Sequence changes in a minibinder against a SWIM-type domain-containing protein

Target, a SWIM-type domain-containing protein from Cyanophyceae (possibly one domain of it): MEISLELASQHFSKYAIAELLHYLNRSKWEQKYNKHQLKVELWAVGIWVREAGIISYQDLACFIRETTLLKASGLRVEKRLPNLFLVQGVQKSKYAVVRQNNHFRCECMLYQCRDNRLRTELPQLFEALNRKIFCHHTVAAYLSSKNQ

Starting minibinder, 69 residues: EDDDWDSEFAEALANIIERSGSPRRVRRFVVKHSGYPGLLKSLAKELKRRGLTKELAEFKAVIAALKKQ

Folding the sequences together gives this model.
Amino acid sequence: MEISLELASQHFSKYAIAELLHYLNRSKWEQKYNKHQLKVELWAVGIWVREAGIISYQDLACFIRETTLLKASGLRVEKRLPNLFLVQGVQKSKYAVVRQNNHFRCECMLYQCRDNRLRTELPQLFEALNRKIFCHHTVAAYLSSKNQ
Amino acid sequence: EDDDWDSEFAEALANIIERSGSPRRVRRFVVKHSGYPGLLKSLAKELKRRGLTKELAEFKAVIAALKKQ
Repeated sequence: MEISLELASQHFSKYAIAELLHYLNRSKWEQKYNKHQLKVELWAVGIWVREAGIISYQDLACFIRETTLLKASGLRVEKRLPNLFLVQGVQKSKYAVVRQNNHFRCECMLYQCRDNRLRTELPQLFEALNRKIFCHHTVAAYLSSKNQ
Repeated sequence: EDDDWDSEFAEALANIIERSGSPRRVRRFVVKHSGYPGLLKSLAKELKRRGLTKELAEFKAVIAALKKQ
């Protein structure tokens, strides 16, 4: 199967990979790594990061959950309707999160990108995320709904 | 039907706690997430499963303090 560097770069920024390497205690590779020359490939068993090696999709999923939960915690959430939440964004912006059948959807670009592309472009990561699409806004709405 | 996000996110919090080895980190997370009892219950279960006895003891102490206040 052909490994696409372009597809990997569309899902993983150099800054996200640097945070991931720190999370995995591989920070010496981060310090040596020129962030402008980041090379990431999609392999069957994980993502390959030049000079750092293979990072499993399970480790990647854990990192995504951890960072998303931390970002979601403390976001202001306003419940406008039983299935509509307005979640704090950047610079006074608010993001609409809609709940349908206990599934939360957000209008933000991160959620839309993952919803449109994750299962087809990163299927092993999607499986490691238990086939769930989320962003920090949907997680914030979920956490808020559990306190009604 | 409950979606089990609580257990998945509790595992992520437990990873942070285990890597830090700091009871202060446990206190911080319990206080920050005090409004989410399902998540906290899942975190306690995960700390016990991992044998993180000092961290679990701090978790229980903070929970007890919050319930009395």

The site is mostly helical. The target presents a hydrophobic patch around Leu69, Val139, Tyr142 and Leu143, along with charged and polar residues such as Arg65, Glu66, Lys132 and Asn147. All structures and binding effects here are inferred by computation, not observed in experiments. Each variant is made from the parent, the best design so far, and its changes carry forward only where stated.

F9I+A12K alters the binder's first helix, where Phe9 rests on target Arg65, Leu69 and Val139, and Ala12 on Arg65. With both in place, predicted binding is weaker than for the parent. The variant cannot be placed reliably, so contacts offer no explanation.

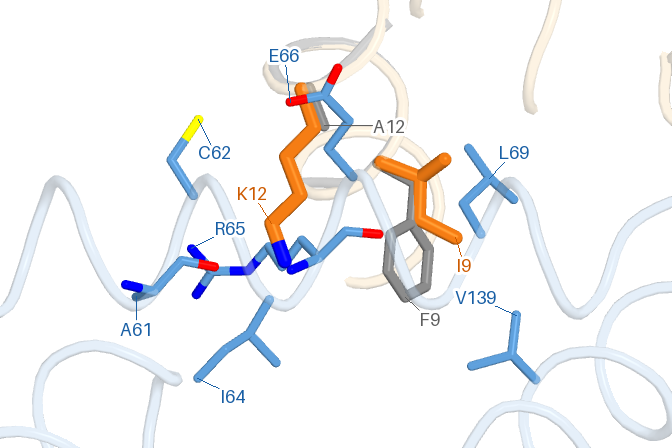
F9I+A12K laid onto the parent's pose near target Arg65, Leu69 and Val139, with old side chains gray, new ones orange and target residues blue. Here and below, any dashes link polar atoms that lie close in one sampled model; the text counts only contacts that most of the models share.

H33L+G38K replaces binder His33, which touches target Leu69 and hydrogen-bonds to Ser73, and binder Gly38, which has no lasting contact. The variant is expected to bind far more tightly, and it becomes the parent. Leu33 stays on target Leu69, while Lys38 lies against target Lys146 and hydrogen-bonds to its backbone and to Asn147. A better hydrophobic match, the added anchor, or both may account for the gain.

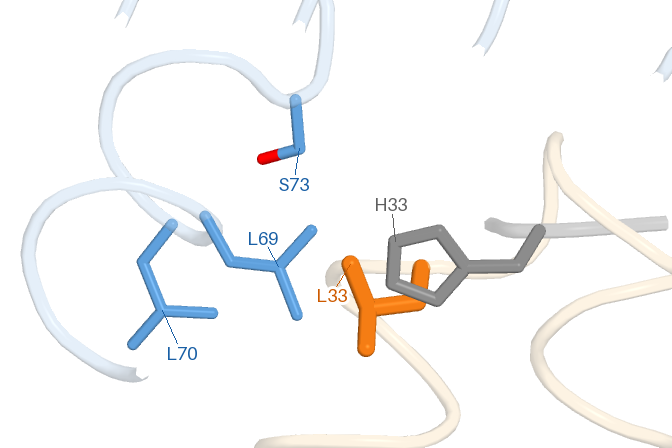
H33L beside target Leu69, Leu70 and Ser73.

L33Q+L39F changes two binder leucines that both contact target Leu69. For binding, the pair is predicted to be detrimental. The binder shifts, with Gln33 hydrogen-bonding to target Asn147 and Phe39 finding no stable partner. Uncovering Leu69 probably costs more than the new polar contacts return.

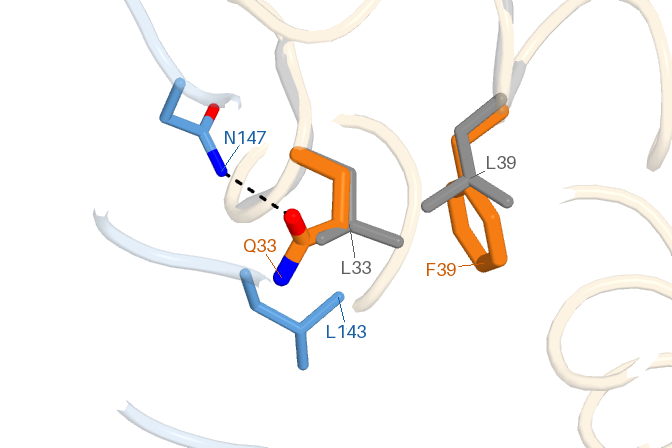
L33Q+L39F near target Leu143 and Asn147, with the parent laid onto the variant's pose.

In A12Q+R19K, binder Ala12 starts against target Cys62 and Arg65, while binder Arg19 touches Leu24 and forms a salt bridge with Asp59. Applied to the parent, the pair strongly disfavors modelled binding. Gln12 hydrogen-bonds to the backbone of target Cys62, but Lys19 disengages and binder Trp5 loses part of its packing. Crowding at position 12 and the lost salt bridge are both plausible causes.

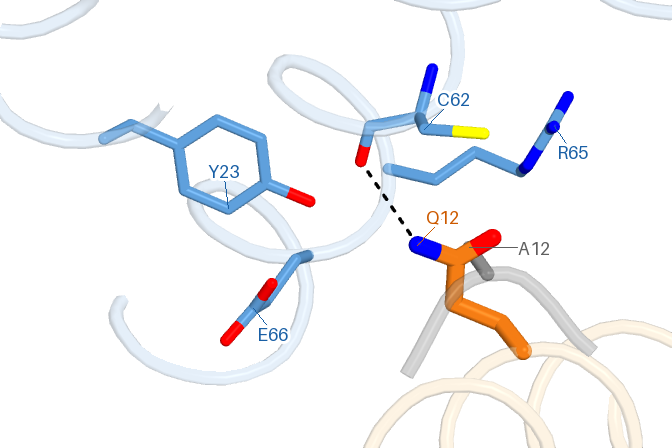
A12Q among target Tyr23, Cys62, Arg65 and Glu66.

E1L+E8D changes binder Glu1, which only grazes the target, and Glu8, which forms salt bridges with target Arg65 and Lys132 and a hydrogen bond with Asn130. The variant's affinity is estimated to be lower than the parent's. Leu1 remains peripheral, and Asp8 keeps the bonds to Asn130 and Lys132 but loses the Arg65 salt bridge. Aspartate, one methylene shorter, may be unable to span both positive charges.

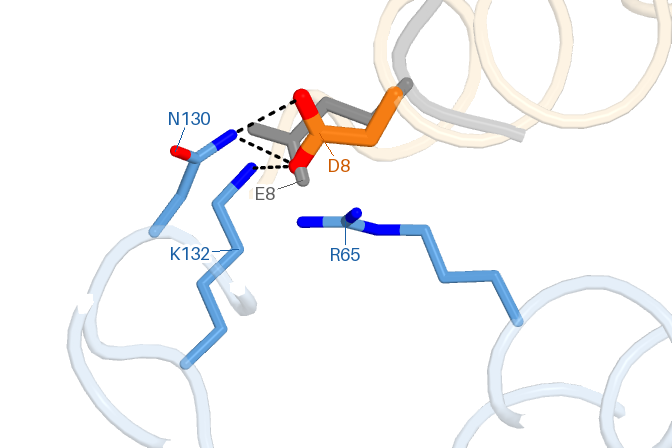
E8D with target Arg65, Asn130 and Lys132.

D2P+L33V replaces binder Asp2, next to target Asn102, and binder Leu33, on target Leu69. If tested, it is expected to come out far behind the parent. Pro2 merely brushes target Tyr142, Val33 still reaches Leu69, and binder Asp6 loses its backbone hydrogen bond to Tyr142. These modest differences hardly explain so large a drop, though valine's low helix propensity may contribute.

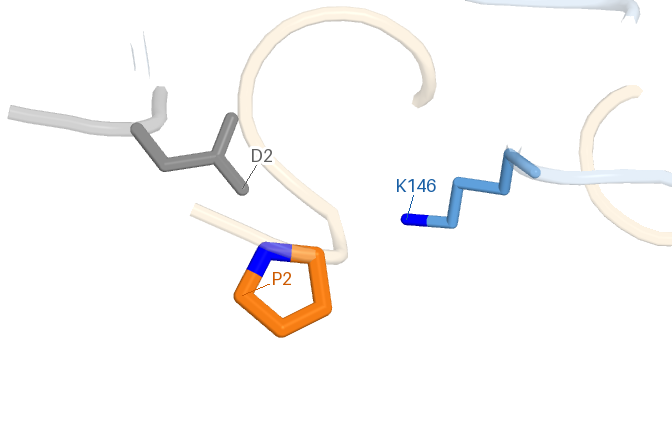
D2P near target Lys146, with the parent laid onto the variant's pose.

F9N+L39Y changes binder Phe9, on target Arg65, Leu69 and Val139, and binder Leu39, also on Leu69. With these changes in place, computed binding is much weaker than for the parent. No dependable bound arrangement emerges, but a small polar asparagine would seem ill suited to this hydrophobic patch.

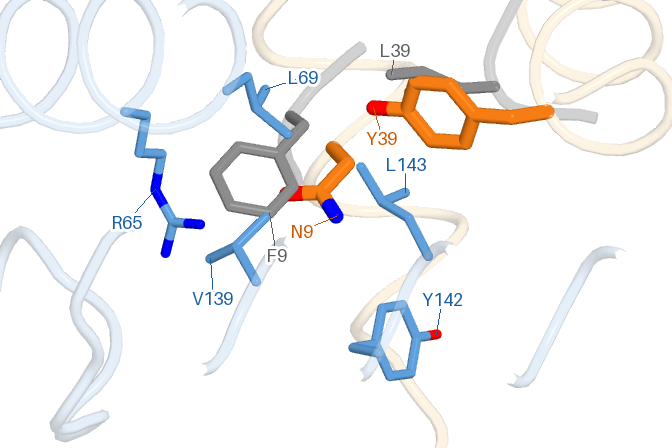
F9N+L39Y with target Arg65, Leu69, Val139, Tyr142 and Leu143.

E8A+F29G trims binder Glu8, the partner of target Arg65, Asn130 and Lys132, and binder Phe29, which covers target Glu66 and Leu70. The variant is predicted to bind far less tightly than the parent. Its position on the target is uncertain. Lost charge pairing, lost aromatic surface and a flexible glycine within a helix could each contribute.

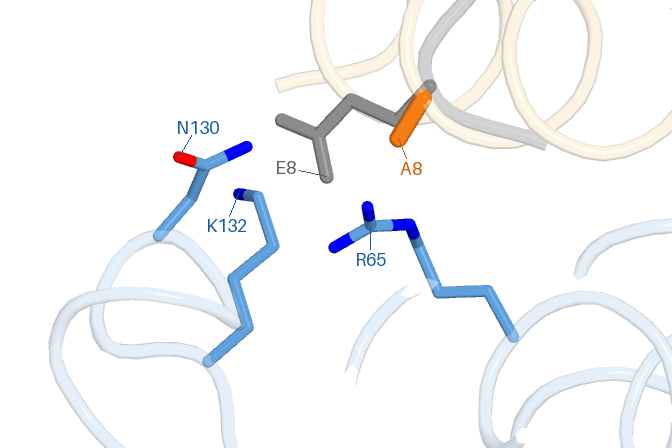
E8A with target Arg65, Asn130 and Lys132.

E1L+R19Y replaces the binder's loosely engaged Glu1 and its Arg19, which contacts target Leu24 and Asp59. For binding, the pair is computed to be roughly neutral, and the parent stays. Leu1 now meets target Asn102, Phe104 and Tyr142, while Tyr19 keeps only Leu24. Either the Asp59 salt bridge is dispensable or the new packing offsets its loss.

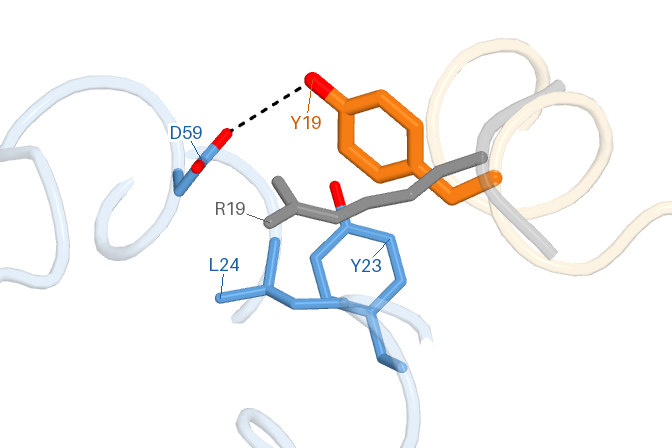
R19Y near target Tyr23, Leu24 and Asp59.

E1N+I16A changes binder Glu1, at the fringe near target Asn101 and Asn102, and binder Ile16, which sits against target Tyr23 and Glu66. The pair favors predicted binding, and this variant becomes the parent. Asn1 and Ala16 make only glancing contacts, so no new interaction explains the gain. Alanine may stabilize the helix or let it settle more comfortably.

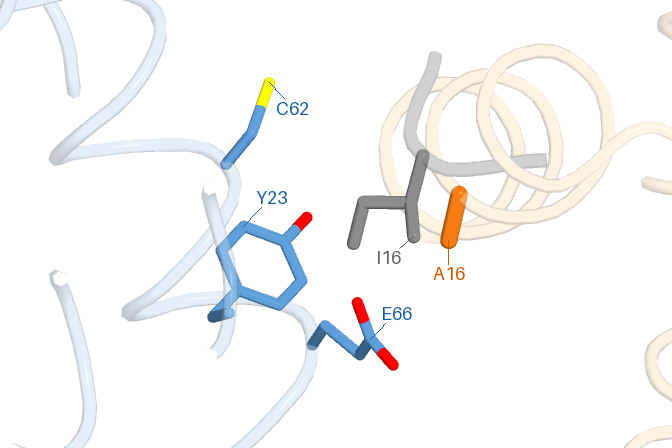
I16A with target Tyr23, Cys62 and Glu66.

A16L+R19K alters binder Ala16, in light contact with target Tyr23 and Glu66, and binder Arg19, which in this parent just skims target Tyr23 and Asn25. Estimated affinity is lower than the parent's. Yet Leu16 packs against target Tyr23, Cys62 and Glu66, and Lys19 pairs with Asp59. The added contacts do not explain the result, although it fits a preference for alanine over bulkier residues at position 16.

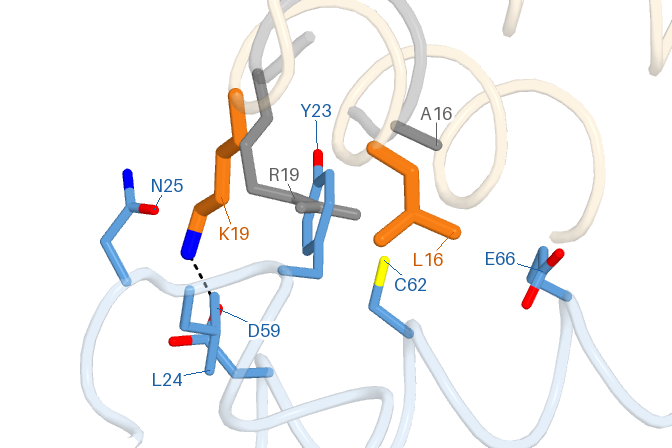
A16L+R19K with target Tyr23, Asp59, Cys62 and Glu66.

W5T+R19I changes the binder's lightly engaged Arg19 and its Trp5, which nestles among target Lys132, Phe134, Thr138, Val139 and Tyr142. In a test, the variant is expected to fall well behind the parent. Thr5 retains only Tyr142, while Ile19 rests on target Tyr23 and Leu24. Losing the broad indole surface is the likelier cause.

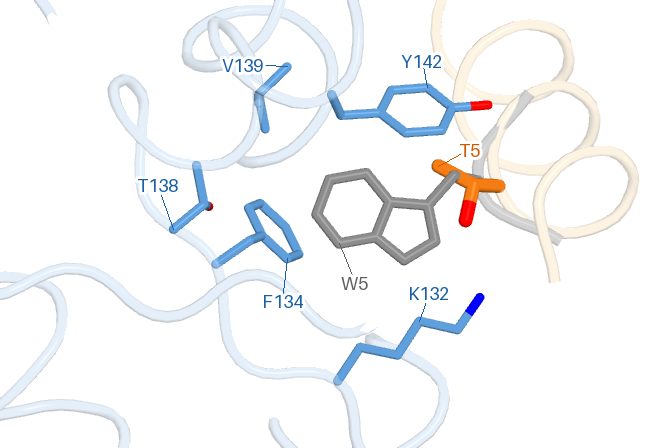
W5T among target Lys132, Phe134, Thr138, Val139 and Tyr142.

K32R+K38S replaces binder Lys32, against target Leu70 and Ser73, and binder Lys38, bonded to target Lys146 and Asn147. With both in place, modelled binding is about the same, and the parent is retained. Arg32 hydrogen-bonds to Ser73 and the Leu70 backbone. Ser38 gives up Lys146 but bonds to Asn147 through both backbone and side chain, suggesting that these polar contacts can be traded.

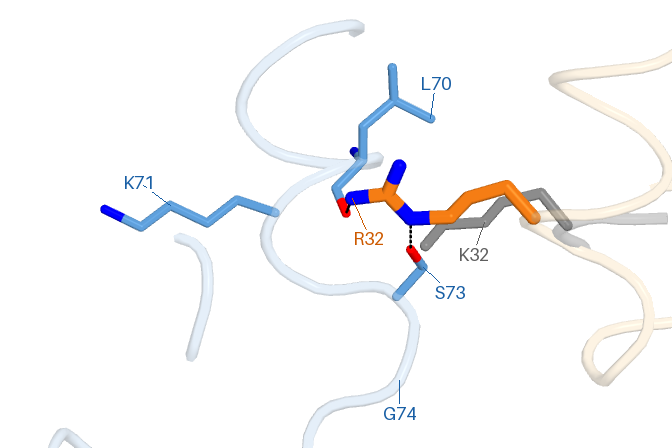
K32R beside target Leu70, Lys71, Ser73 and Gly74.

D2L+Y36L changes binder Asp2, which contacts target Tyr142, and the binder's loop residue Tyr36, which lies across target Ser73, Leu143 and Asn147. The variant is predicted to bind much less tightly than the parent. Leu2 touches target Asn102, Phe104 and Tyr142, but both Leu36 and binder Lys32 now miss Ser73. The tyrosine may seat this edge of the interface, and the aspartate may stabilize the start of its helix.

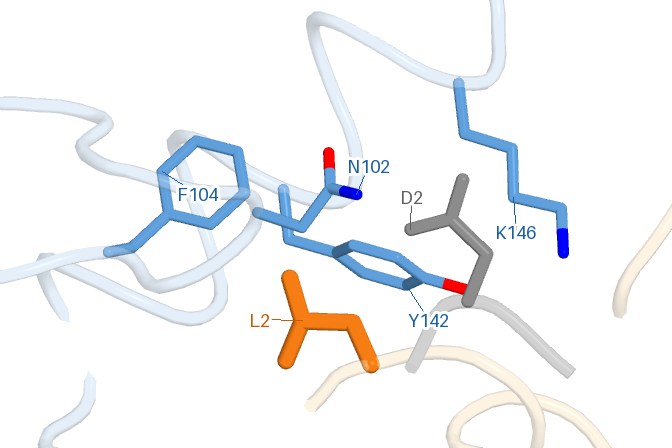
D2L with target Asn102, Phe104, Tyr142 and Lys146.

F9M+R19W replaces binder Phe9, on target Arg65, Leu69 and Val139, and binder Arg19, close to target Tyr23 and Asn25. For predicted binding, the pair is highly detrimental. Met9 no longer reaches Val139, while Trp19 spreads over target Leu24, Asp59 and Cys62. Flexible methionine probably fills the patch less well than a phenyl ring, though the bulky tryptophan may share the blame.

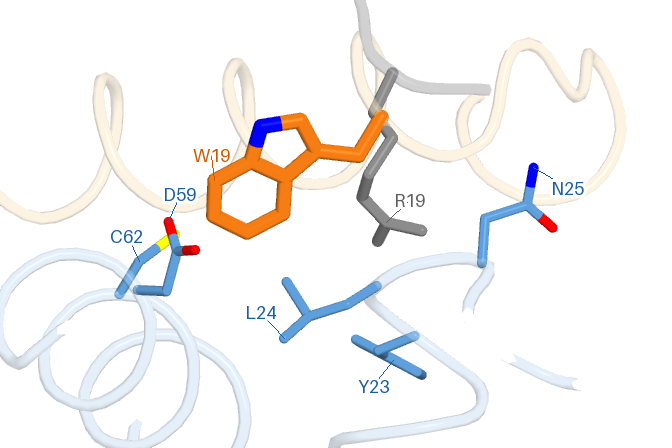
R19W near target Tyr23, Leu24, Asp59 and Cys62.

W5F+D6L changes binder Trp5, in its target pocket around Phe134 and Val139, and binder Asp6, which hydrogen-bonds to target Tyr142 and pairs with Lys146. Applied to the parent, the changes are about neutral for computed binding and are not kept. Phe5 holds on to target Lys132, Phe134 and Tyr142, and Leu6 stays on Tyr142 without the salt bridge. A smaller aromatic ring appears sufficient, at least beside Leu6.

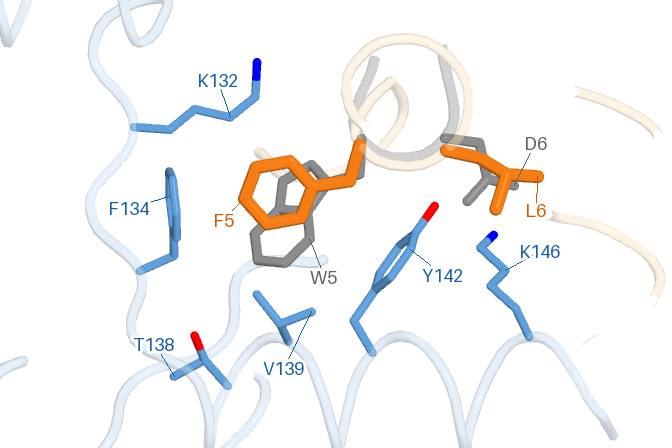
W5F+D6L with target Lys132, Phe134, Tyr142 and Lys146.

F29Y+K60E alters binder Phe29, on target Glu66 and Leu70, and binder Lys60, which lies outside the interface in the fourth helix. The variant's affinity is estimated to be higher, and it becomes the parent. Tyr29 preserves the ring's packing and adds a hydrogen bond to Glu66, a plausible source of the gain. Glu60 makes no lasting contact, but an effect of its charge cannot be excluded.

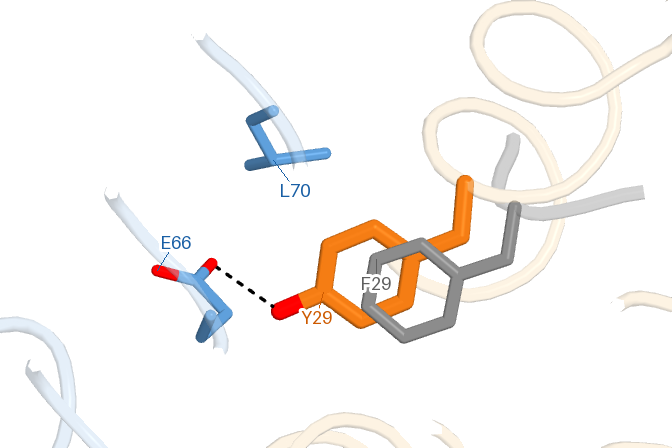
F29Y with target Glu66 and Leu70.

A16G+P37L replaces binder Ala16, now against target Tyr23, and binder Pro37, against target Asn147. If tested, it is expected to trail the parent by a wide margin. Gly16 scarcely reaches the target, Leu37 loses Asn147, and binder Ala12 and Arg19 lose backbone hydrogen bonds to target Tyr23 and Asn25. Glycine may loosen the first helix, and removing proline may unsettle the start of the third.

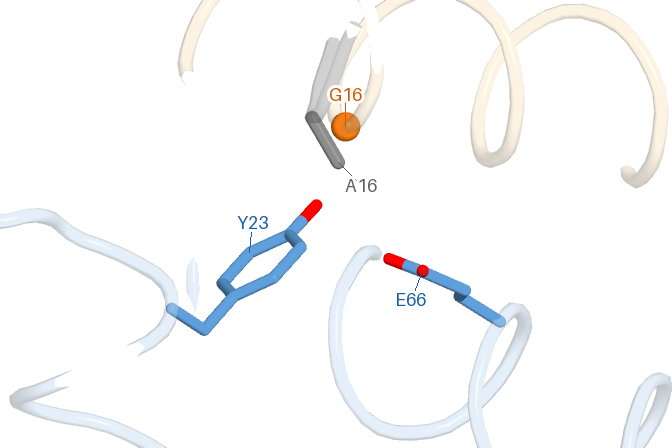
A16G near target Tyr23 and Glu66.

The best design overall carries E1N+I16A+F29Y+H33L+G38K+K60E and is predicted to bind far better than the start: NDDDWDSEFAEALANAIERSGSPRRVRRYVVKLSGYPKLLKSLAKELKRRGLTKELAEFEAVIAALKKQ

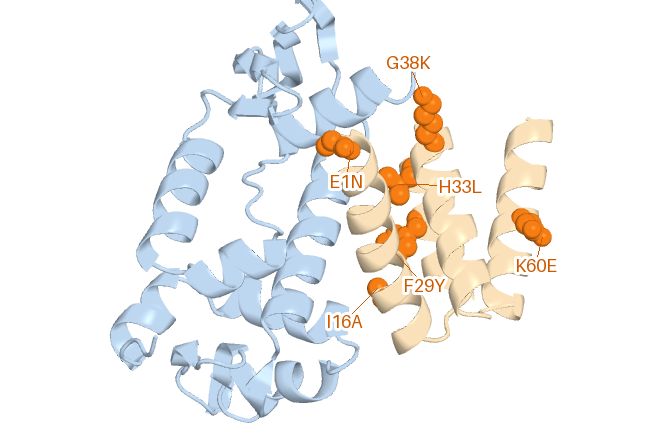
The final complex, with the target pale blue, the binder pale orange and side chains that differ from the start as orange spheres.

Because the changes come in pairs, preferences at single positions are inferences. The predictions favor a binder that covers the target's hydrophobic patch, with an aromatic residue at position 5 against target Phe134 and Tyr142, phenylalanine at 9 across Leu69 and Val139, and leucines at 33 and 39 on Leu69. Around this core they favor glutamate at 8 for target Arg65 and Lys132, tyrosine at 29 for Glu66, and alanines at 12 and 16. Near target Asn147, they favor binder Tyr36, Pro37 and a hydrogen-bonding residue at 38. Binder positions 1, 6, 19 and 32 accept some substitution.

The combinations predicted to weaken binding suggest avoiding nonaromatic residues at binder positions 5 and 9, a shorter side chain at 8, bulk at 12 or 16, aromatic rings at 39, proline or leucine at 2, and glycine within the contacting helices.